Client: The target is the UPF0434 protein CMH98_17060 from Gammaproteobacteria: MDKQLLSMLVCPLCKGKLKLDNEAGELLCTFDGLAYPLQDGVPVMLESEARRMSEEEKLAKAEQSAKPAASRD

The starting antibody Fv is: VH: QVQLVQSGAEVKKPGASVKVSCKASGYTLTYPAVHWVRQAPGQGLEWMGRINTYYGNTKYAPRLQDRVTMTRDTSTSTVYMELSSLRSEDTAVYYCARSDDNGQEYWGQGTTVTVSS VL: DVVMTQSPLSLPVTLGQPASISCKSSQSLLAPFGINLLNWFQQRPGQSPRRLIYWASNRASGVPDRFSGSGSGTDFTLKISRVEAEDVGVYYCMQSYTLPHTFGQGTRLEIK

Backbone model:
């Protein structure tokens, strides 16, 4: 999946930017606490199939998102 | 080389349960979902469910939801599928399968479960 | 559940000739970025299934280029340009758009 195209995806509920967790195979909305699964590596963002994140996980993943990206891209 | 190795054949009576294991070996850059698919003799393929090995959460086919349980043991890279209240129609070969981000897929060798009434 | 319908169910083919298998889904399989979540599997006699095609038209690693997939939305086709003896087996389409994943009935390819 093209990283540039993935950066254009937004949560279907809140329209917030999603974070890719490639190891877990998920696109995370830390605002709504929803983890959308990738279906065969493709983002089919269906709320009914999303995993609900715990409050602890929401906070941990929100903190990761707030940290600055490494400048050595 | 990635391999999925399943547990051996089982013969069960109606009403019993069976637990099939699927162990990953070799290095893998794979998507965390492990799917279970079964095939009755002379029949097509039926998707049973999946487990996400990263978080352990599951989704099951509605037809089987009351009888199937999938678990994983991350320390041994093994997933399990347990089917309870067995019926003769559950006689099948049971496969585990896992894919990567690029569409490459790996299948276990299959586990034959025979339910004799 | 999404119903996947294959035709034909039996396909005798002369060695070296082309083969074509149709698969129709009860709903669109078109996902974001123009990707169709339709897969083709081959099952040789006595073997586990093997993915041939993903995303409707992409060949999996190690799959010969005589296999090709096409289609979009609800109508899909698998083609084998020149059938070889090793192609004997059953071919399944499968949708991975939504859960539960569902397979077509299978198409048995035989050399006549």
């Amino acid at each position: 999946m093209d990283k540039q195209l993935l950066s254009m995806l937004v949560c279907p509920l809140c329209k917030g930017k999603l974070k890719l967790d490639n190891e877990a195979g998920e696109l995370l909305c830390t605002f709504d606490g929803l983890a959308y699964p990738l279906q065969d590596g493709v983002p089919v963002m269906l709320e009914s199939e999303a995993r609900r994140m715990s409050e602890e996980e929401k906070l941990a993943k929100a903190e990761q998102s707030a940290k600055p990206a490494a400048s050595r891209d | 080389q990635v391999q999925l190795v399943q547990s051996g054949a089982e013969v069960k009576k109606p009403g019993a349960s069976v637990k099939v294991s699927c162990k990953a070996s070799g290095y893998t850059l794979t998507y965390p979902a492990v799917h279970w698919v079964r095939q009755a003799p002379g029949q097509g393929l039926e998707w049973m469910g999946r487990i996400n090995t990263y978080y352990g959460n599951t989704k099951y086919a509605p037809r089987l939801q009351d009888r199937v349980t999938m678990t994983r043991d991350t320390s041994t890279s093994t997933v399990y599928m347990e089917l309870s209240s067995l019926r003769s129609e559950d006689t099948a070969v049971y496969y585990c399968a896992r894919s990567d981000d690029n569409g490459q897929e790996y299948w276990g060798q299959g586990t034959t479960v025979t339910v004799s009434s | 559940d999404v119903v996947m319908t294959q035709s034909p169910l039996s396909l005798p083919v002369t060695l070296g000739q082309p083969a074509s298998i149709s698969c129709k889904s009860s709903q669109s399989l078109l996902a974001p970025f123009g990707i169709n979540l339709l897969n083709w599997f081959q099952q040789r006699p006595g073997q586990s299934p093997r993915r041939l095609i993903y995303w409707a038209s992409n060949r999996a690693s190690g799959v010969p280029d005589r296999f090709s997939g096409s289609g979009s939305g609800t109508d899909f086709t698998l083609k084998i340009s020149r059938v070889e003896a090793e192609d004997v087996g059953v071919y399944y389409c499968m949708q991975s758009y939504t859960l539960p994943h569902t397979f077509g009935q299978g198409t048995r390819l035989e050399i006549k």

Where does it sit?

Consultant: Mostly on loops. VH lies around the target's Ala24 and Arg51, while VL covers the acidic Asp40 and Glu49 and a hydrophobic surface including Leu9, Val42 and Val44. Numbering is sequential along each chain, and residues without VH or VL are the target's. All structures and outcomes here are predicted by a model rather than measured.

Client: What happens with isoleucine in place of VH Tyr31 and tryptophan in place of VL Tyr97?

Consultant: The first tyrosine touches Gly25 and hydrogen-bonds to the Leu38 backbone; the second touches Val44. Predicted affinity falls sharply. No reliable pose emerges, though losing the hydrogen bond may contribute.

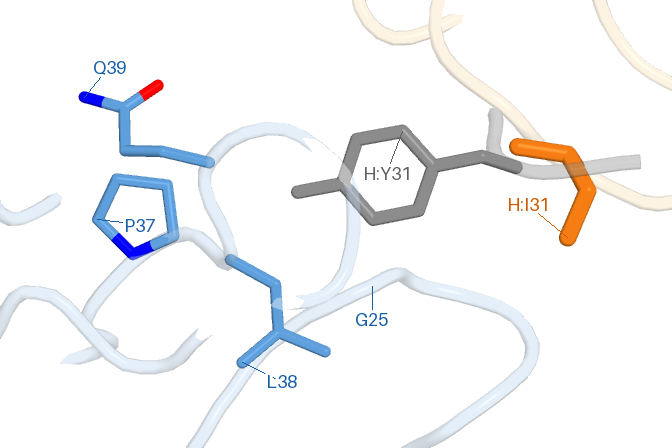
Isoleucine (orange) in place of VH Tyr31 (gray), overlaid on the earlier pose near the target's Gly25 and Leu38 (blue). These views use one predicted model apiece and draw its polar contacts as dashes; a bond that most other predictions lack is treated as absent in the text.

Client: And valine in place of VH Asn52, with tyrosine in place of VL Leu99?

Consultant: The asparagine hydrogen-bonds to the Ala24 backbone, and the leucine's backbone to Glu49. This variant ranks worse, with a placement too uncertain to explain why.

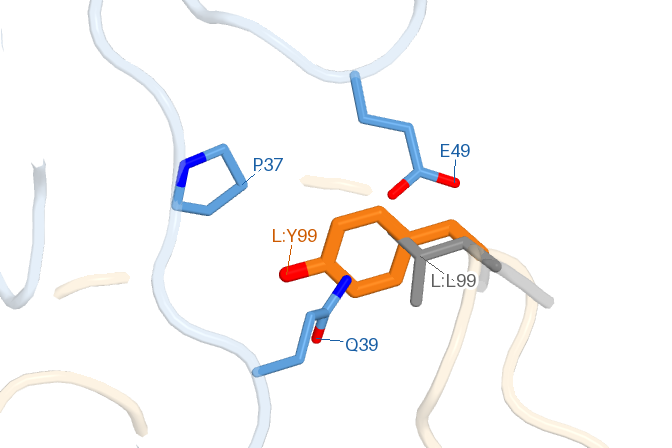
Tyrosine in place of VL Leu99, with Gln39 and Glu49.

Client: What about valine in place of VL Pro32 and leucine in place of VL Thr98?

Consultant: The proline grazes Val42 and Pro43; the threonine hydrogen-bonds to Glu49. Predicted affinity rises, making this the working design. Valine reaches Leu9 and Met45, leucine rests against Glu49, and VL Tyr97 gains Leu46. Better hydrophobic packing probably outweighs the lost hydrogen bonding.

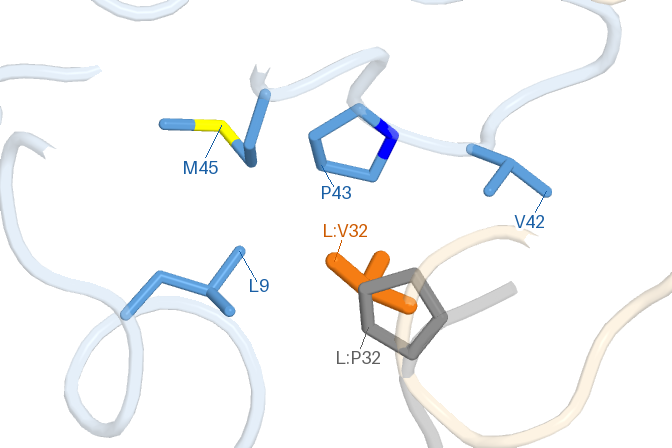
Valine in place of VL Pro32, with Leu9 and Met45.

Client: Alanine in place of VH Pro32, threonine in place of VL Leu98 and serine in place of VL His101?

Consultant: The existing residues touch Ala24, Glu49 and, faintly, Gln39, respectively. The calculation strongly disfavors this variant. The Glu49 hydrogen bond returns, but alanine makes little contact and VL Tyr97 loses Leu46, suggesting poorer packing.

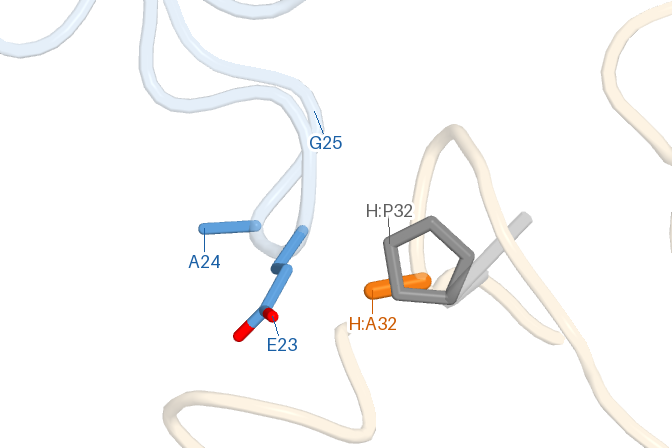
Alanine in place of VH Pro32, with Glu23 and Ala24.

Client: How about valine in place of VH Asn52, isoleucine in place of VL Phe33 and arginine in place of VL Ser96?

Consultant: The asparagine bonds to Ala24, the phenylalanine covers Met1, Leu5 and Leu9, and the serine skims Gln39 and Asp40. The variant ranks far worse. Arginine forms a salt bridge with Asp40, but the Ala24 bond disappears and VL Val32 loses Leu9, which may cost more.

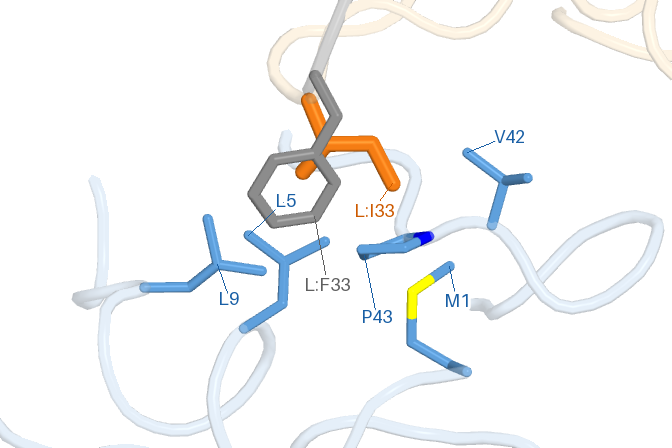
Isoleucine in place of VL Phe33, with Met1, Leu5 and Leu9.

Client: Isoleucine in place of VL Val32, histidine in place of VL Ser96 and valine in place of VL Tyr97?

Consultant: Currently valine meets Leu9 and Met45, serine skims Asp40, and tyrosine covers Val44 and Leu46. The predicted effect is strongly negative. Histidine hydrogen-bonds to Asp40, but isoleucine trades Met45 for Pro43, and the new valine seems too short to cover the tyrosine's patch.

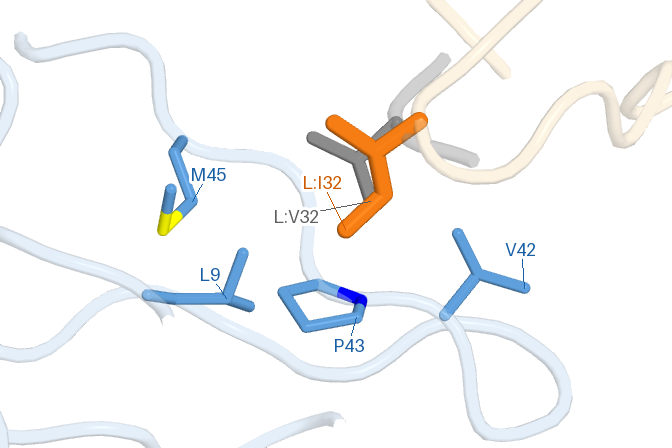
Isoleucine in place of VL Val32, with Leu9, Pro43 and Met45.

Client: What of isoleucine in place of VH Pro32 and aspartate in place of VH Asn57?

Consultant: Proline touches Ala24, and asparagine Arg51. Predicted affinity falls. Isoleucine finds no lasting contact, and aspartate sits near Glu26, where like charges probably repel.

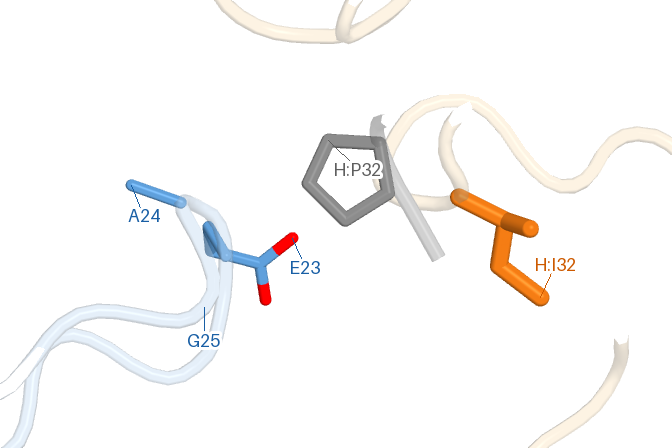
Isoleucine in place of VH Pro32, with Ala24 and Gly25.

Client: Tyrosine in place of VL Val32 and aspartate in place of VL Tyr97?

Consultant: Together the existing pair covers Leu9, Met45, Val44 and Leu46. The variant ranks much worse and has no dependable pose. A charge plausibly suits this hydrophobic surface poorly.

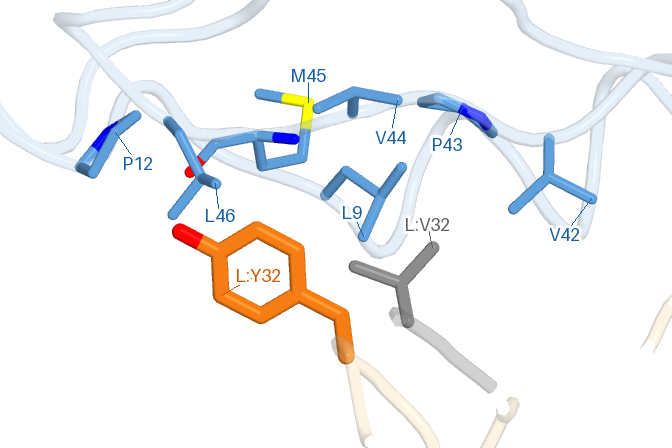
Tyrosine in place of VL Val32, overlaid on the earlier pose near Leu9 and Met45.

Client: And methionine in place of VL Val32, with lysine in place of VL Tyr97?

Consultant: The same hydrophobic contacts are involved. Predicted affinity falls steeply. The geometry is uncertain, but positive charge may be equally unwelcome.

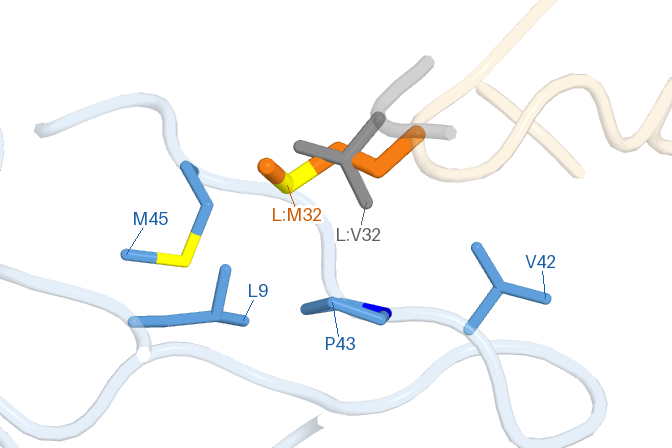
Methionine in place of VL Val32, with Leu9 and Met45.

Client: Tryptophan in place of VH Tyr55 and threonine in place of VL Phe33?

Consultant: The tyrosine hydrogen-bonds to Asp21 and touches Ala24, Glu26 and Arg51; the phenylalanine covers Met1, Leu5 and Leu9. This pair is heavily disfavored by the calculation. No clear pose results, but threonine may be too small and polar for that patch.

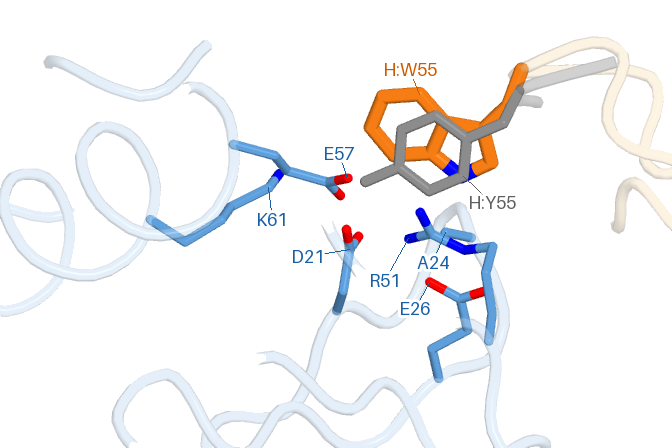
Tryptophan in place of VH Tyr55, overlaid on the earlier pose near Asp21, Glu26 and Arg51.

Client: What about histidine in place of VH Tyr55 and serine in place of VL Phe33?

Consultant: Starting from those same contacts, the variant ranks far worse. Its placement is unresolved, and neither mutation can be blamed alone.

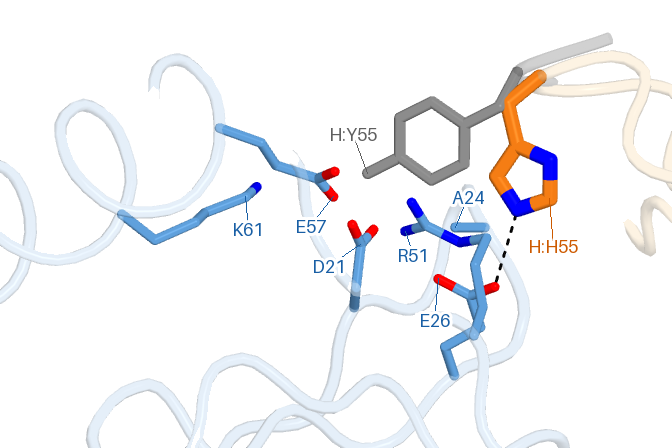
Histidine in place of VH Tyr55, with Asp21, Glu26 and Arg51.

Client: Aspartate in place of VH Tyr55, histidine in place of VL Tyr97 and isoleucine in place of VL Leu98?

Consultant: Their present partners include Glu26, Val44 and Glu49, respectively. The predicted effect is severely negative. Without a trustworthy pose, repulsion between aspartate and Glu26 is only a guess.

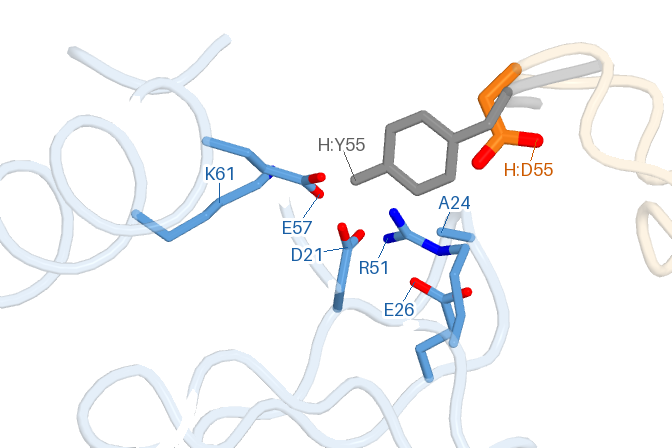
Aspartate in place of VH Tyr55, overlaid on the earlier pose near Asp21 and Glu26.

Client: Arginine in place of VH Pro32, proline in place of VL Val32 and threonine in place of VL Ser96?

Consultant: The existing proline touches Ala24, valine meets Leu9 and Met45, and serine skims Asp40. Predicted affinity falls greatly. The pose is unsettled, though giving up valine's packing may matter.

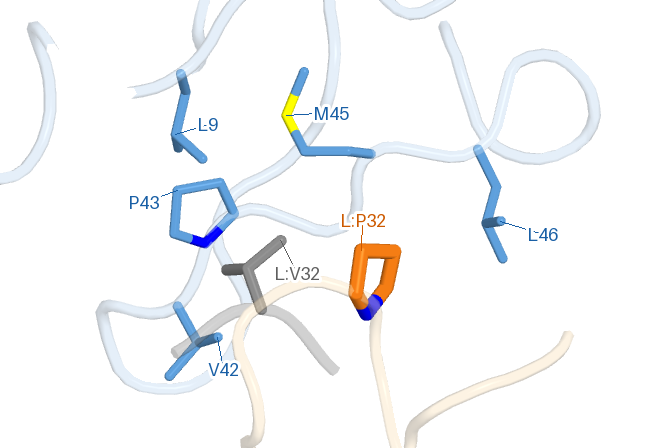
Proline in place of VL Val32, overlaid on the earlier pose near Leu9 and Met45.

Client: Arginine in place of VH Pro32, arginine in place of VH Ser99 and serine in place of VL Leu99?

Consultant: Proline touches Ala24, VH Ser99 has no stable partner, and leucine's backbone bonds to Glu49. The calculation favors this variant, which becomes the working design. VH Arg32 hydrogen-bonds to Asn22, VH Arg99 forms a salt bridge with Asp40, and VL Ser99 adds hydrogen bonding to Glu49. Complementing those acids probably helps, although VH Tyr55 loses Glu26 and Arg51.

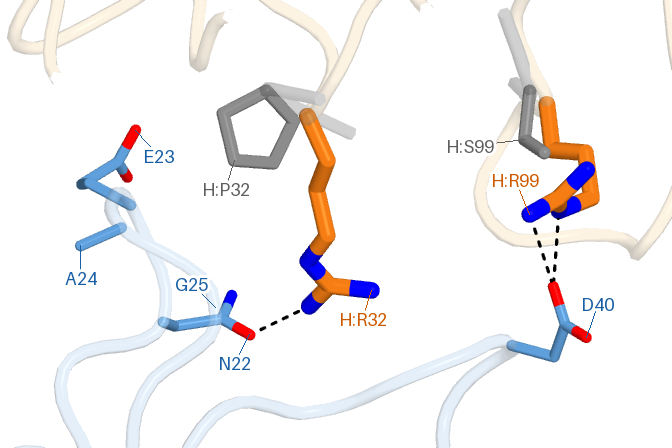
Arginines in place of VH Pro32 and VH Ser99, with Asn22 and Asp40.

Client: How about histidine in place of VH Tyr55 and leucine in place of VH Gly103?

Consultant: The tyrosine now contacts Asp21, Glu23 and Ala24; the glycine touches nothing consistently. This ranks better and becomes the working design. Histidine hydrogen-bonds to Glu26 and Arg51, while leucine lies against Asp40; either could help. Histidine can donate and accept hydrogen bonds, so its earlier poor showing may reflect the accompanying loss of VL Phe33.

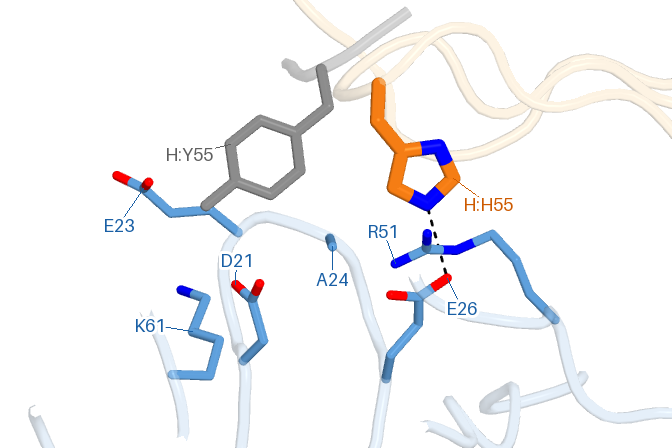
Histidine in place of VH Tyr55, with Glu26 and Arg51.

Client: Arginine in place of VH Leu103, arginine in place of VL Leu37 and tyrosine in place of VL His101?

Consultant: The VH leucine touches Asp40, the VL leucine meets Gln39 and Val42, and histidine grazes Gln39. Predicted affinity falls sharply. Both new VL residues hydrogen-bond to Gln39, but VH Arg103 lacks a steady partner and VL Trp55 loses its bond to the Asp40 backbone. A disturbed fit around Asp40 may be responsible.

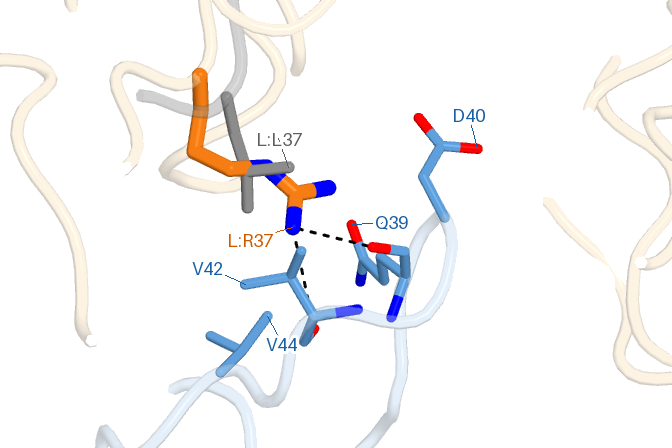
Arginine in place of VL Leu37, with Gln39, Asp40 and Val42.

Client: And arginine in place of VH Asn52, with lysine in place of VH Leu103?

Consultant: Asparagine bonds to Ala24, and leucine touches Asp40. Predicted affinity is about unchanged, so the working design stays. Arginine hydrogen-bonds to the backbones of Ala24, Gly25 and Leu38, while lysine makes no persistent contact; gain and loss may cancel.

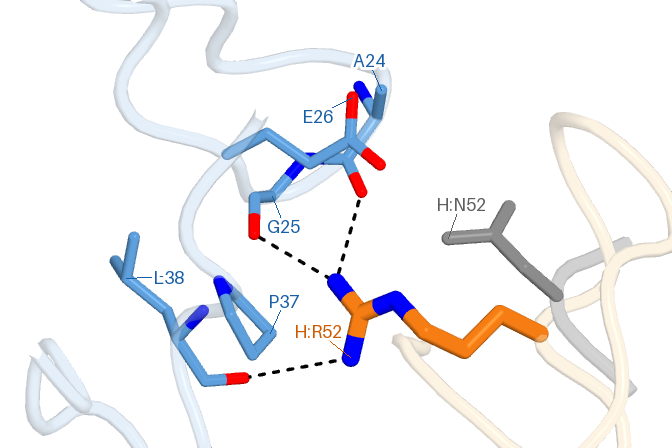
Arginine in place of VH Asn52, with Ala24, Gly25 and Leu38.

Client: Leucine in place of VH Tyr54, leucine in place of VL Phe33 and phenylalanine in place of VL Ser96?

Consultant: Tyrosine hydrogen-bonds to Glu23, phenylalanine covers Met1, Leu5 and Leu9, and serine now bonds to Asp40. The predicted effect is negative. VL Phe96 presses against Gln39 and Asp40, but VL Leu33 misses Leu5 and the replaced residues' hydrogen bonds vanish, which likely costs more.

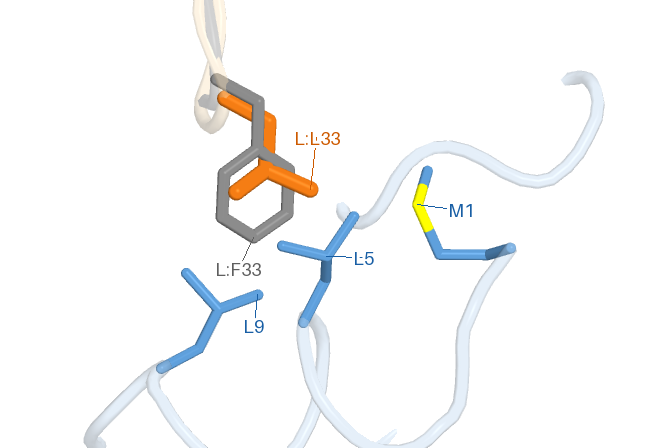
Leucine in place of VL Phe33, with Met1, Leu5 and Leu9.

Client: Which design is best overall?

Consultant: The working design, which ranks far better than the start. It carries VH Arg32, VH His55, VH Arg99, VH Leu103, VL Val32, VL Leu98 and VL Ser99, and its interface is confidently predicted: VH: QVQLVQSGAEVKKPGASVKVSCKASGYTLTYRAVHWVRQAPGQGLEWMGRINTYHGNTKYAPRLQDRVTMTRDTSTSTVYMELSSLRSEDTAVYYCARRDDNLQEYWGQGTTVTVSS VL: DVVMTQSPLSLPVTLGQPASISCKSSQSLLAVFGINLLNWFQQRPGQSPRRLIYWASNRASGVPDRFSGSGSGTDFTLKISRVEAEDVGVYYCMQSYLSPHTFGQGTRLEIK

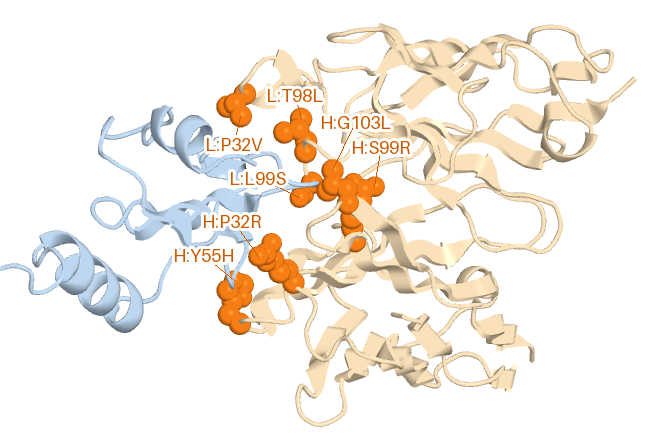
The final complex, with the target pale blue, the binder pale orange and side chains differing from the start as orange spheres.

Client: So what does this target want?

Consultant: The predictions favor surrounding Asp40 with positive charge from VH Arg99 and VL Arg51, hydrogen bonds from VL Trp55 and VL Ser96, and packing from VH Leu103. They favor hydrogen-bonding side chains at VH positions 32, 52, 54 and 55, facing Asn22 through Glu26, and at VL position 99, facing Glu49. The hydrophobic surface suits compact VL Val32 and aromatic VL Phe33 and VL Tyr97.

Because mutations come in groups, individual roles remain inferences. Still, the predictions argue against replacing those three VL residues, enlarging VL Ser96, placing an acid near Glu26, or buying polar contacts at the expense of packing on the hydrophobic surface.